# Shaping a nanobody against a Chromobacteriaceae oxidoreductase

The target is an oxidoreductase from the bacterial family Chromobacteriaceae, and the sequence used here may be just one domain of it.

Target sequence: MAMRKALCWLIGLCLSVPALAGGDPVVLTVSGKIGRFTDAKRGVYQFRDSDLGKLKQVSFTTSTSWTPSVRFSGPLVRDILAKVEAKGTMVRVLAINYYRYDISVDELGKQSVVLARRIDNKPFDVAHYGPLWLMYPLQTMPDADKGPPLDAKLVWQVEAMEVM

The binder is a nanobody of 121 residues, with three variable loops (CDR1, CDR2 and CDR3) on a supporting framework.

Starting nanobody: QVQLVESGGGLVQAGGSLRLSCTASGYTISNSLLAWYRQAPGKERELVAAIGIGGQTRYADSVKGRFTISRDNTKNTVSLQMDSLKPEDTAVYYCNAFRVVRGSGTQEQFWGQGTQVTVSS

Predicted structure:
């Protein structure tokens, strides 16, 4: 008896979704006391997701008050600040819902703070704290330092930074 | 127990208007950042409009000039007036509230269950 090849392999190829003409959207706008601009008229440096991906990516695995243990990945904020030639001492981190937190450039650097753009190597959307989440390397911090005051600094849905 | 309950969704013809309302229970919204999001089938959830504690507003480019977010702290509600509706506005609309808990600094956010808006041509 000759074995027949299964027809299902042809049907499996039909699951290909046509690529939408997708943008590489601007996901972060940096303004204020900066020395490099993508739009000098507006006084801003705009990062697309692909631009953030060109910076060195830092990863760490931690839980948060809002997630189980997951792997966060993204550039260091100090490398973002270096890219834009930041000249201030404070950064206002702004979320899309107007939540904001002001953090010193010194703290952002010394604590190796990351602007996470991937969780478990996947992008994440606004329903899941995305597309950008300011994250400290919580796995290296004493438990006494990981309470609500730190949680307030973990700004999710980040859209902008203002250097002051 | 904090709850957000949306109402006012439904079927409407293109060019028509709809007013969404979201009422919070279990806390007072006066210290909350409030927003409306929407999610169409097969798409990611997106911000539609946000309103700050001081009343400042922000809108997605696709809805500017057509939609108006407002808050009424005495009624514990946030509303979205949607005018000049288009078929591409068809989605489930979600109320969102965000606060920082006074004293502790903990961030909290709450989602409503969503209300369907369908705009027919």
């Amino acid at each position: 008896m000759a074995m027949r090849k299964a027809l299902c392999w042809l049907i499996g190829l039909c699951l290909s979704v046509p690529a939408l003409a997708g943008g590489d959207p601007v996901v972060l706008t940096v303004s204020g006391k900066i020395g490099r601009f993508t739009d000098a008229k507006r006084g801003v440096y705009q990062f697309r997701d692909s631009d953030l991906g060109k910076l060195k990516q830092v990863s760490f695995t931690t839980s948060t008050s809002w997630t189980p243990s997951v792997r966060f990945s993204g550039p260091l904020v100090r490398d973002i600040l270096a890219k834009v030639e930041a000249k201030g001492t404070m950064v206002r981190v702004l979320a899309i819902n107007y939540y904001r937190y002001d953090i010193s450039v010194d703290e952002l650097g010394k604590q190796s703070v990351v602007l996470a753009r991937r969780i478990d190597n996947k992008p994440f959307d606004v329903a899941h704290y995305g597309p950008l989440w300011l994250m400290y390397p919580l796995q290296t911090m004493p438990d006494a330092d990981k309470g609500p005051p730190l949680d307030a600094k973990l700004v999710w849905q980040v859209e902008a930074m203002e250097v002051m | 127990q904090v709850q957000l309950v949306e109402s006012g969704g439904g079927l409407v013809q293109a060019g028509g208007s709809l007013r969404l309302s979201c009422t919070a229970s279990g806390y007072t919204i006066s210290n909350s950042l409030l927003a409306w999001y929407r999610q169409a089938p097969g798409k990611e959830r997106e911000l539609v409009a946000a309103i700050g504690i001081g009343g400042q507003t922000r809108y997605a480019d696709s809805v500017k000039g057509r939609f108006t977010i407002s808050r009424d702290n005495t009624k514990n509600t946030v509303s979205l007036q949607m005018d000049s509706l288009k078929p591409e506005d068809t989605a489930v609309y979600y109320c969102n509230a965000f606060r920082v808990v006074r004293g502790s600094g903990t961030q909290e956010q709450f989602w409503g269950q969503g209300t369907q808006v369908t705009v027919s041509s």

The site on the target includes a stretch of strand and loop from Ala95 to Tyr99 and a helical patch made of Pro148, Pro149, Asp151 and Ala152. Loops add Trp66, Val126, Ala127, Tyr129, Trp156 and Gln157, and a strand adds Glu159. Residues are numbered sequentially along each chain, without an antibody numbering scheme.

Nothing here has been measured at the bench: the structures and the changes in binding are all computed. Each design applies one or two swaps to the best design so far. At first that is the starting nanobody, which has no reliable modelled position on the target.

## The binder's CDR3 and CDR2

What happens when p.Gln107Trp and p.Gln109Ile replace two polar side chains in CDR3 with hydrophobic ones? With the starting position uncertain, neither glutamine has a known partner. Predicted binding is weaker, and both swaps are dropped. The new design cannot be placed reliably either, so no contact explains the loss, and neither swap can be singled out.

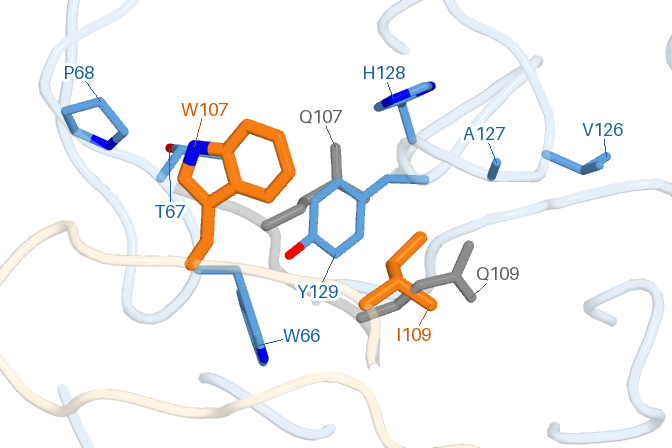
The swaps p.Gln107Trp and p.Gln109Ile near target Trp66, Val126, Ala127 and Tyr129, with the old binder laid onto the new pose, old side chains in gray, new ones in orange and target residues in blue. Throughout, dashed lines are the polar contacts of just the one model drawn; some don't hold up in repeat predictions, and the text doesn't count them.

Does it matter if p.Phe98Tyr adds a hydroxyl to a ring in CDR3? The binder's Phe98 likewise has no trustworthy contacts at this stage. Computed binding goes down, so the starting sequence stays. The position on the target remains uncertain, which leaves the cause open.

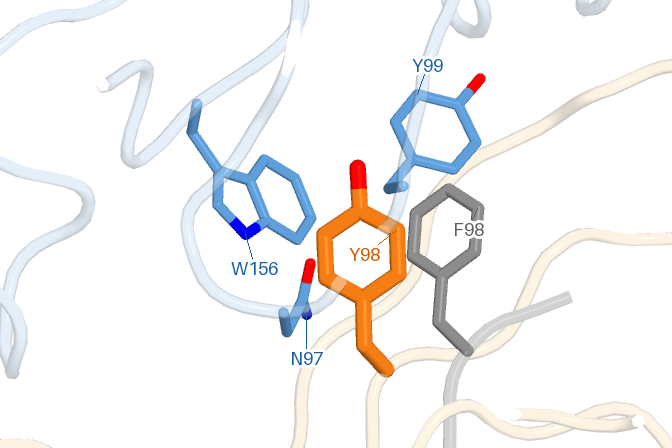
The binder swap p.Phe98Tyr beside target Asn97, Tyr99 and Trp156.

What does a negative charge in CDR2 do, introduced by p.Gln56Glu? No partner can be assigned to the old glutamine, which is nearly the same size as glutamate. The result is a large predicted gain, and this becomes the best design so far. The nanobody now has a defined position, with its Glu56 against the target's Tyr98. The glutamate forms no salt bridge with the target, and its contact with the tyrosine does not by itself explain so large a change.

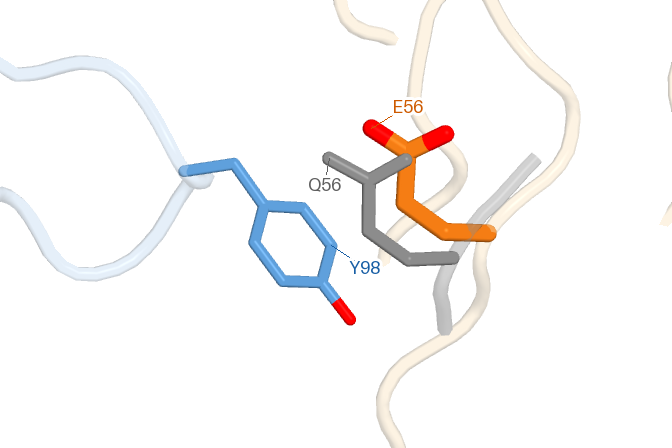
The binder swap p.Gln56Glu beside target Tyr98.

## Around the target's Tyr99 and Trp156

How does p.Phe98Tyr fare with Glu56 in place? The binder's Phe98 can now be seen resting against the target's Tyr99 and Trp156. This time the swap is expected to reduce affinity sharply, and it is discarded. The nanobody loses its well-defined position. A plausible reason is that the hydroxyl finds too little room, or no hydrogen-bond partner, among these aromatic rings.

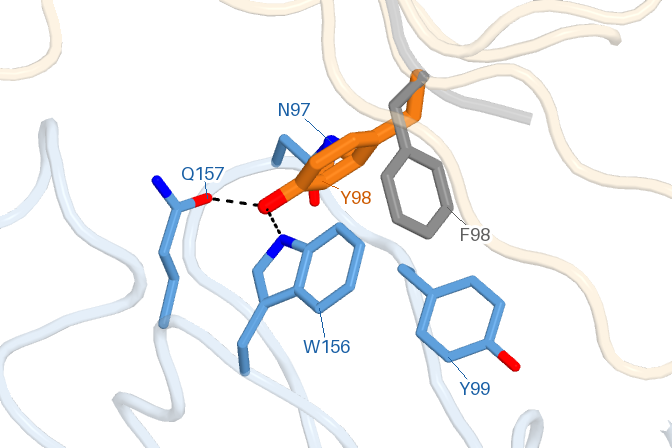
The binder swap p.Phe98Tyr with target Asn97, Tyr99, Trp156 and Gln157.

Can methionine stand in for a CDR3 glutamine, as in p.Gln109Met? The binder's Gln109 lies against the target's Trp156. Predicted binding is much weaker, so glutamine stays. The modelled complex is too uncertain to show what methionine touches. It often suits aromatic neighbours, but the polar amide may fit this spot in a way that the contacts do not reveal.

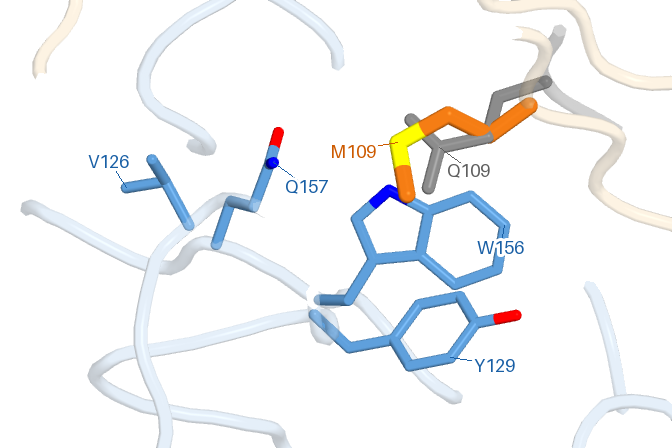
The binder swap p.Gln109Met with target Val126, Tyr129, Trp156 and Gln157.

What if p.Phe98Ile trades the binder's ring for a branched hydrophobic side chain? The ring being replaced touches the target's Tyr99 and Trp156. Computed binding goes down steeply, and the swap is set aside. No dependable placement remains. Hydrophobic character alone seems insufficient, perhaps because isoleucine lacks the reach and flat face of phenylalanine.

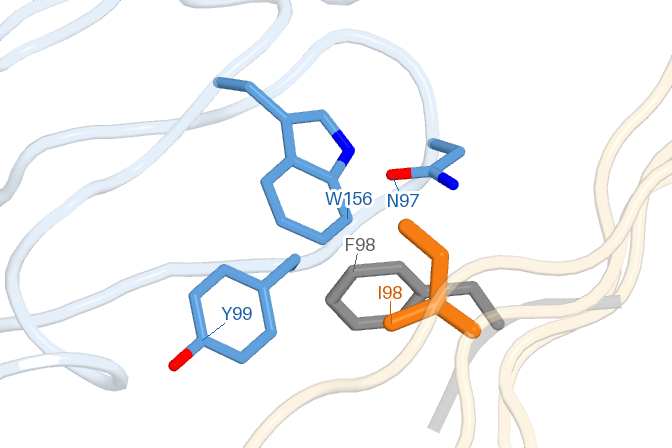
The binder swap p.Phe98Ile with target Asn97, Tyr99 and Trp156.

How does CDR1 respond to the larger side chain of p.Leu33Trp? The binder's Leu33 sits against the target's Asn97, Tyr98 and Tyr99. This design is expected to be a far weaker binder, and leucine is retained. With tryptophan, the nanobody's position becomes uncertain. The bulky indole may crowd a stretch of the target that leucine already reaches.

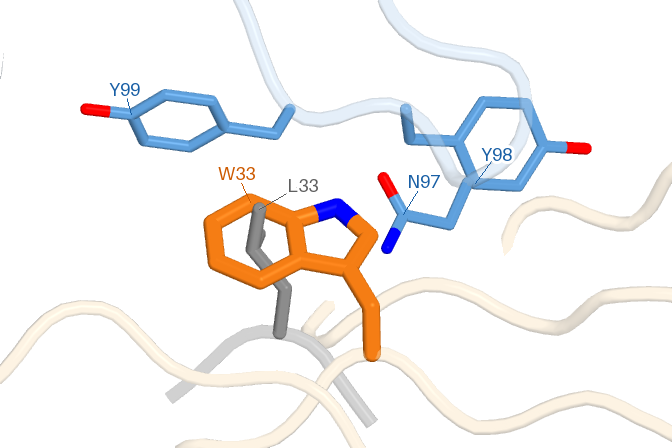
The binder swap p.Leu33Trp with target Asn97, Tyr98 and Tyr99.

## Across the site, from the target's Ile96 to its helical patch

What comes of pairing p.Arg58Lys in CDR2 with p.Val101Tyr in CDR3? The binder's Arg58 forms a hydrogen bond to the backbone of target Ile96, makes a salt bridge with target Glu159 and leans on target Tyr98. Its Val101 has no consistent partner. Predicted binding is much stronger, and both swaps join Glu56 in the best design so far.

Lys58 keeps the hydrogen bond and salt bridge but gives up the tyrosine contact, while Tyr101 reaches the target's Pro148, Pro149 and Ala152. The whole nanobody shifts. Its Ala50 meets target Asn97, and its Gln107 gains a hydrogen bond to target Tyr99 and a contact with target Ala152. Meanwhile, binder Leu33 leaves target Asn97, binder Glu44 leaves target Asp125, and the backbone of binder Thr57 loses a hydrogen bond to target Tyr98. Aromatic rings stack well on prolines, making Tyr101 a plausible contributor, but this design cannot divide the credit between the swaps.

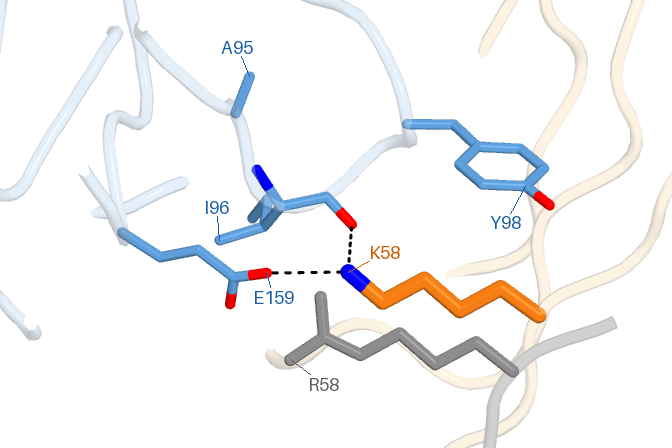
The binder swap p.Arg58Lys with target Ala95, Ile96, Tyr98 and Glu159.

In this shifted arrangement, what is the effect of the small polar side chain of p.Phe98Asn? The binder's Phe98 still lies against the target's Tyr99 and Trp156. A large predicted loss follows, so phenylalanine stays. Asn98 only grazes the target's Asn97, Tyr99 and Trp156, and the binder's Tyr101 comes away from the helical patch. The backbones of binder Thr57 and Lys58 gain hydrogen bonds to target Tyr98, and binder Gln107 meets target Trp156, but these do not compensate. The ring may both fill space and brace the rest of CDR3.

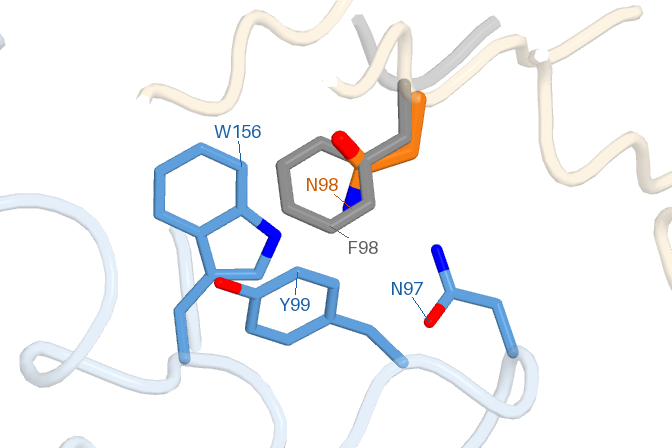
The binder swap p.Phe98Asn with target Asn97, Tyr99 and Trp156.

Does a single aromatic ring suit CDR1, as in p.Leu33Tyr? In the best design so far, the binder's Leu33 touches the target's Tyr99. Computed binding goes down a long way, and the swap is not kept. The complex is again too uncertain to read for contacts. Together with the tryptophan result, this suggests that position 33 has little room for an aromatic side chain.

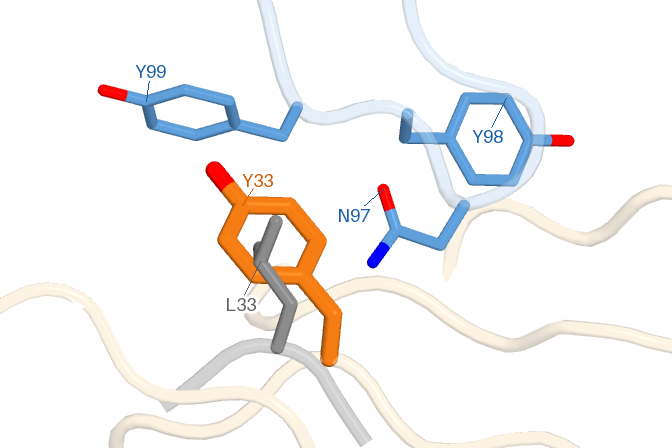
The binder swap p.Leu33Tyr with target Asn97, Tyr98 and Tyr99.

What if the tyrosine moves along CDR3, through p.Tyr101Pro and p.Gln107Tyr? The binder's Tyr101 covers the target's Pro148, Pro149 and Ala152. Its Gln107 touches target Tyr99 and Ala152, with a hydrogen bond to that tyrosine and another from its own backbone to target Trp66. The pair is expected to reduce affinity greatly, and neither swap is carried forward.

Pro101 makes no lasting contact. Tyr107 spreads over the target's Trp66, Tyr99, Asp151, Ala152 and Trp156, keeping the hydrogen bond to Tyr99 but losing the one to Trp66. Binder Leu33 regains target Asn97, and the backbone of binder Thr57 bonds to target Tyr98 again. Broader contact at one position is thus no guarantee of a predicted gain. The missing ring at 101, a loop constrained by proline or the bulk at 107 could each be responsible.

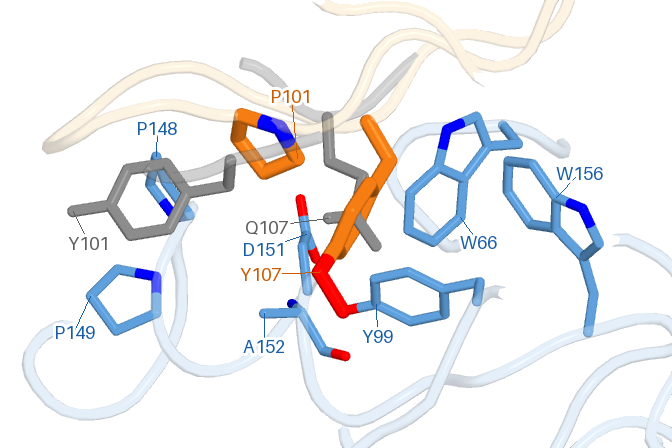
The binder swaps p.Gln107Tyr and p.Tyr101Pro with target Trp66, Tyr99, Pro148, Pro149, Asp151, Ala152 and Trp156.

How does p.Glu56Tyr work alongside p.Tyr101Val, which restores the original valine? The binder's Glu56 rests on target Tyr98, and its Tyr101 on the helical patch. Predicted binding is far weaker, leaving the best design so far unchanged. Tyr56 still touches target Tyr98, but Val101 has no stable hold on the target. Binder Gln107 loses its hydrogen bond to target Tyr99 and its contact with Ala152, and binder Ala50 leaves target Asn97. New contacts join binder Leu33 to target Asn97, binder Ser104 to target Pro148 and, by a hydrogen bond, binder Gln107 to the backbone of target Asp151. Removing the ring at 101 probably matters, though the lost charge at 56 may too.

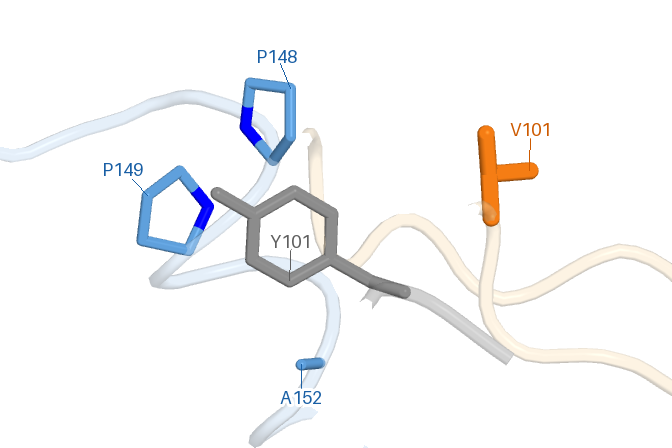
The binder swap p.Tyr101Val with target Pro148, Pro149 and Ala152.

What does a long, positively charged side chain do here when p.Tyr101Arg is the only swap? The tyrosine it replaces lies over the target's Pro148, Pro149 and Ala152. There is a predicted loss, though a milder one than in the previous design, and Tyr101 is kept. Arg101 finds no consistent partner. Binder Ala50 again leaves target Asn97, and binder Gln107 loses its hydrogen bond to target Tyr99 and its contact with Ala152. The binder's Leu33, Glu44 and Leu47 pick up the target's Asn97, Asp125 and Ile96, respectively. Because this swap stands alone, it supports a role for the tyrosine itself, whose flat ring seems to cover the nonpolar patch in a way that valine, proline and arginine do not.

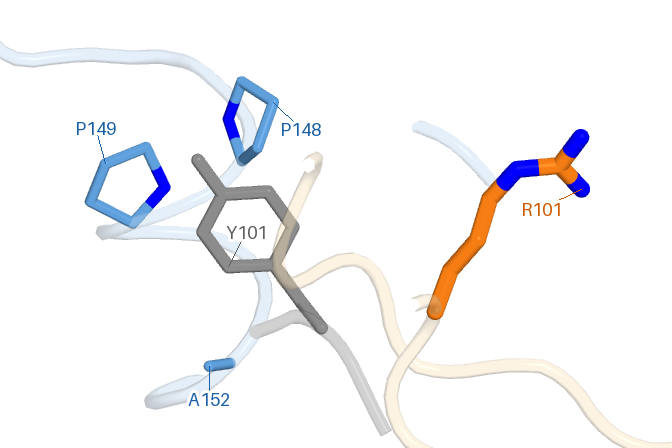
The binder swap p.Tyr101Arg with target Pro148, Pro149 and Ala152.

## Beside the target's Asn97 and Tyr99

What follows when p.Phe98Ser puts a short, hydroxyl-bearing side chain in CDR3? The binder's Phe98 is in contact with the target's Tyr99 and Trp156. The design is expected to be a much weaker binder and is dropped. It has no reliable position on the target, and serine probably leaves a gap. Tyrosine, isoleucine, asparagine and serine together point to a preference for a ring with no polar tip.

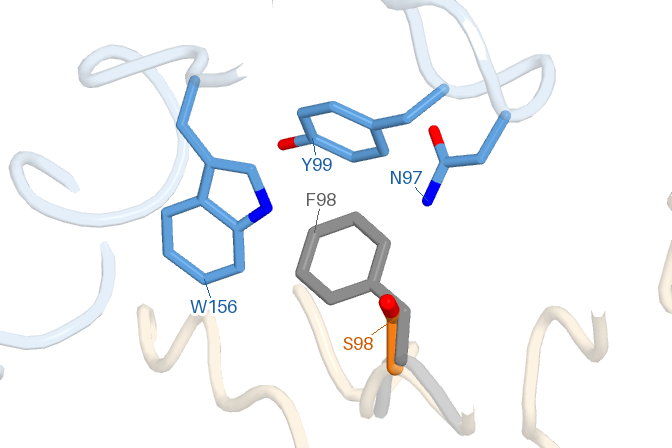
The binder swap p.Phe98Ser, laid onto the earlier design's pose, with target Asn97, Tyr99 and Trp156.

Does branching matter in CDR1, where p.Leu33Ile changes shape without changing size? The binder's Leu33 rests against the target's Tyr99. Computed binding goes up, and the swap is kept. Ile33 holds on to Tyr99 and also touches the target's Asn97. Branching closer to the backbone probably gives a snugger fit along this stretch, without the bulk of tyrosine or tryptophan.

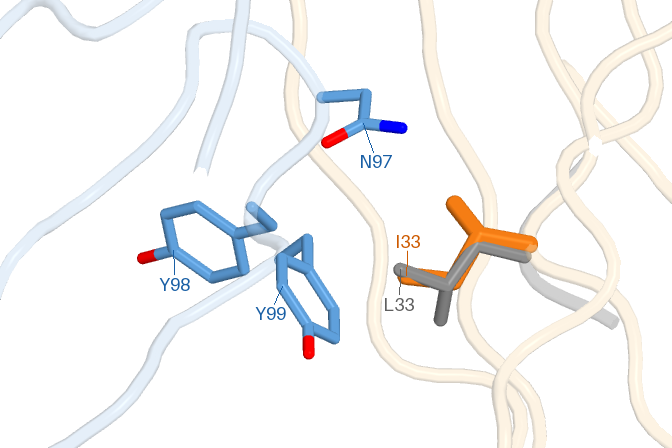
The binder swap p.Leu33Ile with target Asn97, Tyr98 and Tyr99.

## The whole interface

The best design overall carries p.Leu33Ile, p.Gln56Glu, p.Arg58Lys and p.Val101Tyr. Its predicted binding is far stronger than that of the starting nanobody, and its interface is modelled with confidence.

Final nanobody: QVQLVESGGGLVQAGGSLRLSCTASGYTISNSILAWYRQAPGKERELVAAIGIGGETKYADSVKGRFTISRDNTKNTVSLQMDSLKPEDTAVYYCNAFRVYRGSGTQEQFWGQGTQVTVSS

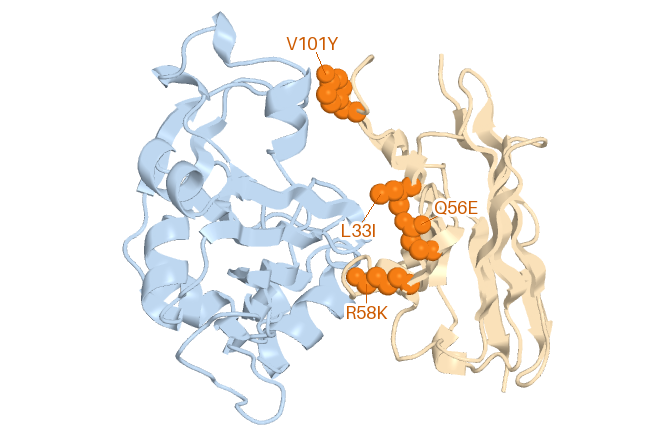
The whole final complex, with the target in pale blue, the binder in pale orange and the side chains that differ from the start as orange spheres.

In CDR3, the predictions favor phenylalanine at 98 against the target's Tyr99 and Trp156, and tyrosine at 101 over the target's Pro148, Pro149 and Ala152. They favor keeping glutamine at 109, against target Tyr129 and Trp156. Binder Val100 also touches target Tyr99, and binder Gln107 supplies hydrogen bonds to target Trp66 and Tyr99, although no design changes it alone.

In the other loops, the predictions favor a compact, branched isoleucine at 33 and are consistent with a positive side chain at 58 that reaches target Glu159 and the Ile96 backbone, as both lysine and arginine do. They prefer glutamate to glutamine at 56, even though it is not among the final design's main contacts. Binder Ala50 meets target Asn97. The framework contributes too, with Tyr37 on target Ile96 and Val126, and Arg45 and Trp111 on target Ala127, though these positions are untested.

The changes to avoid, by these predictions, are aromatic bulk at binder position 33, a smaller or more polar side chain at 98, methionine at 109 and loss of the aromatic ring at 101.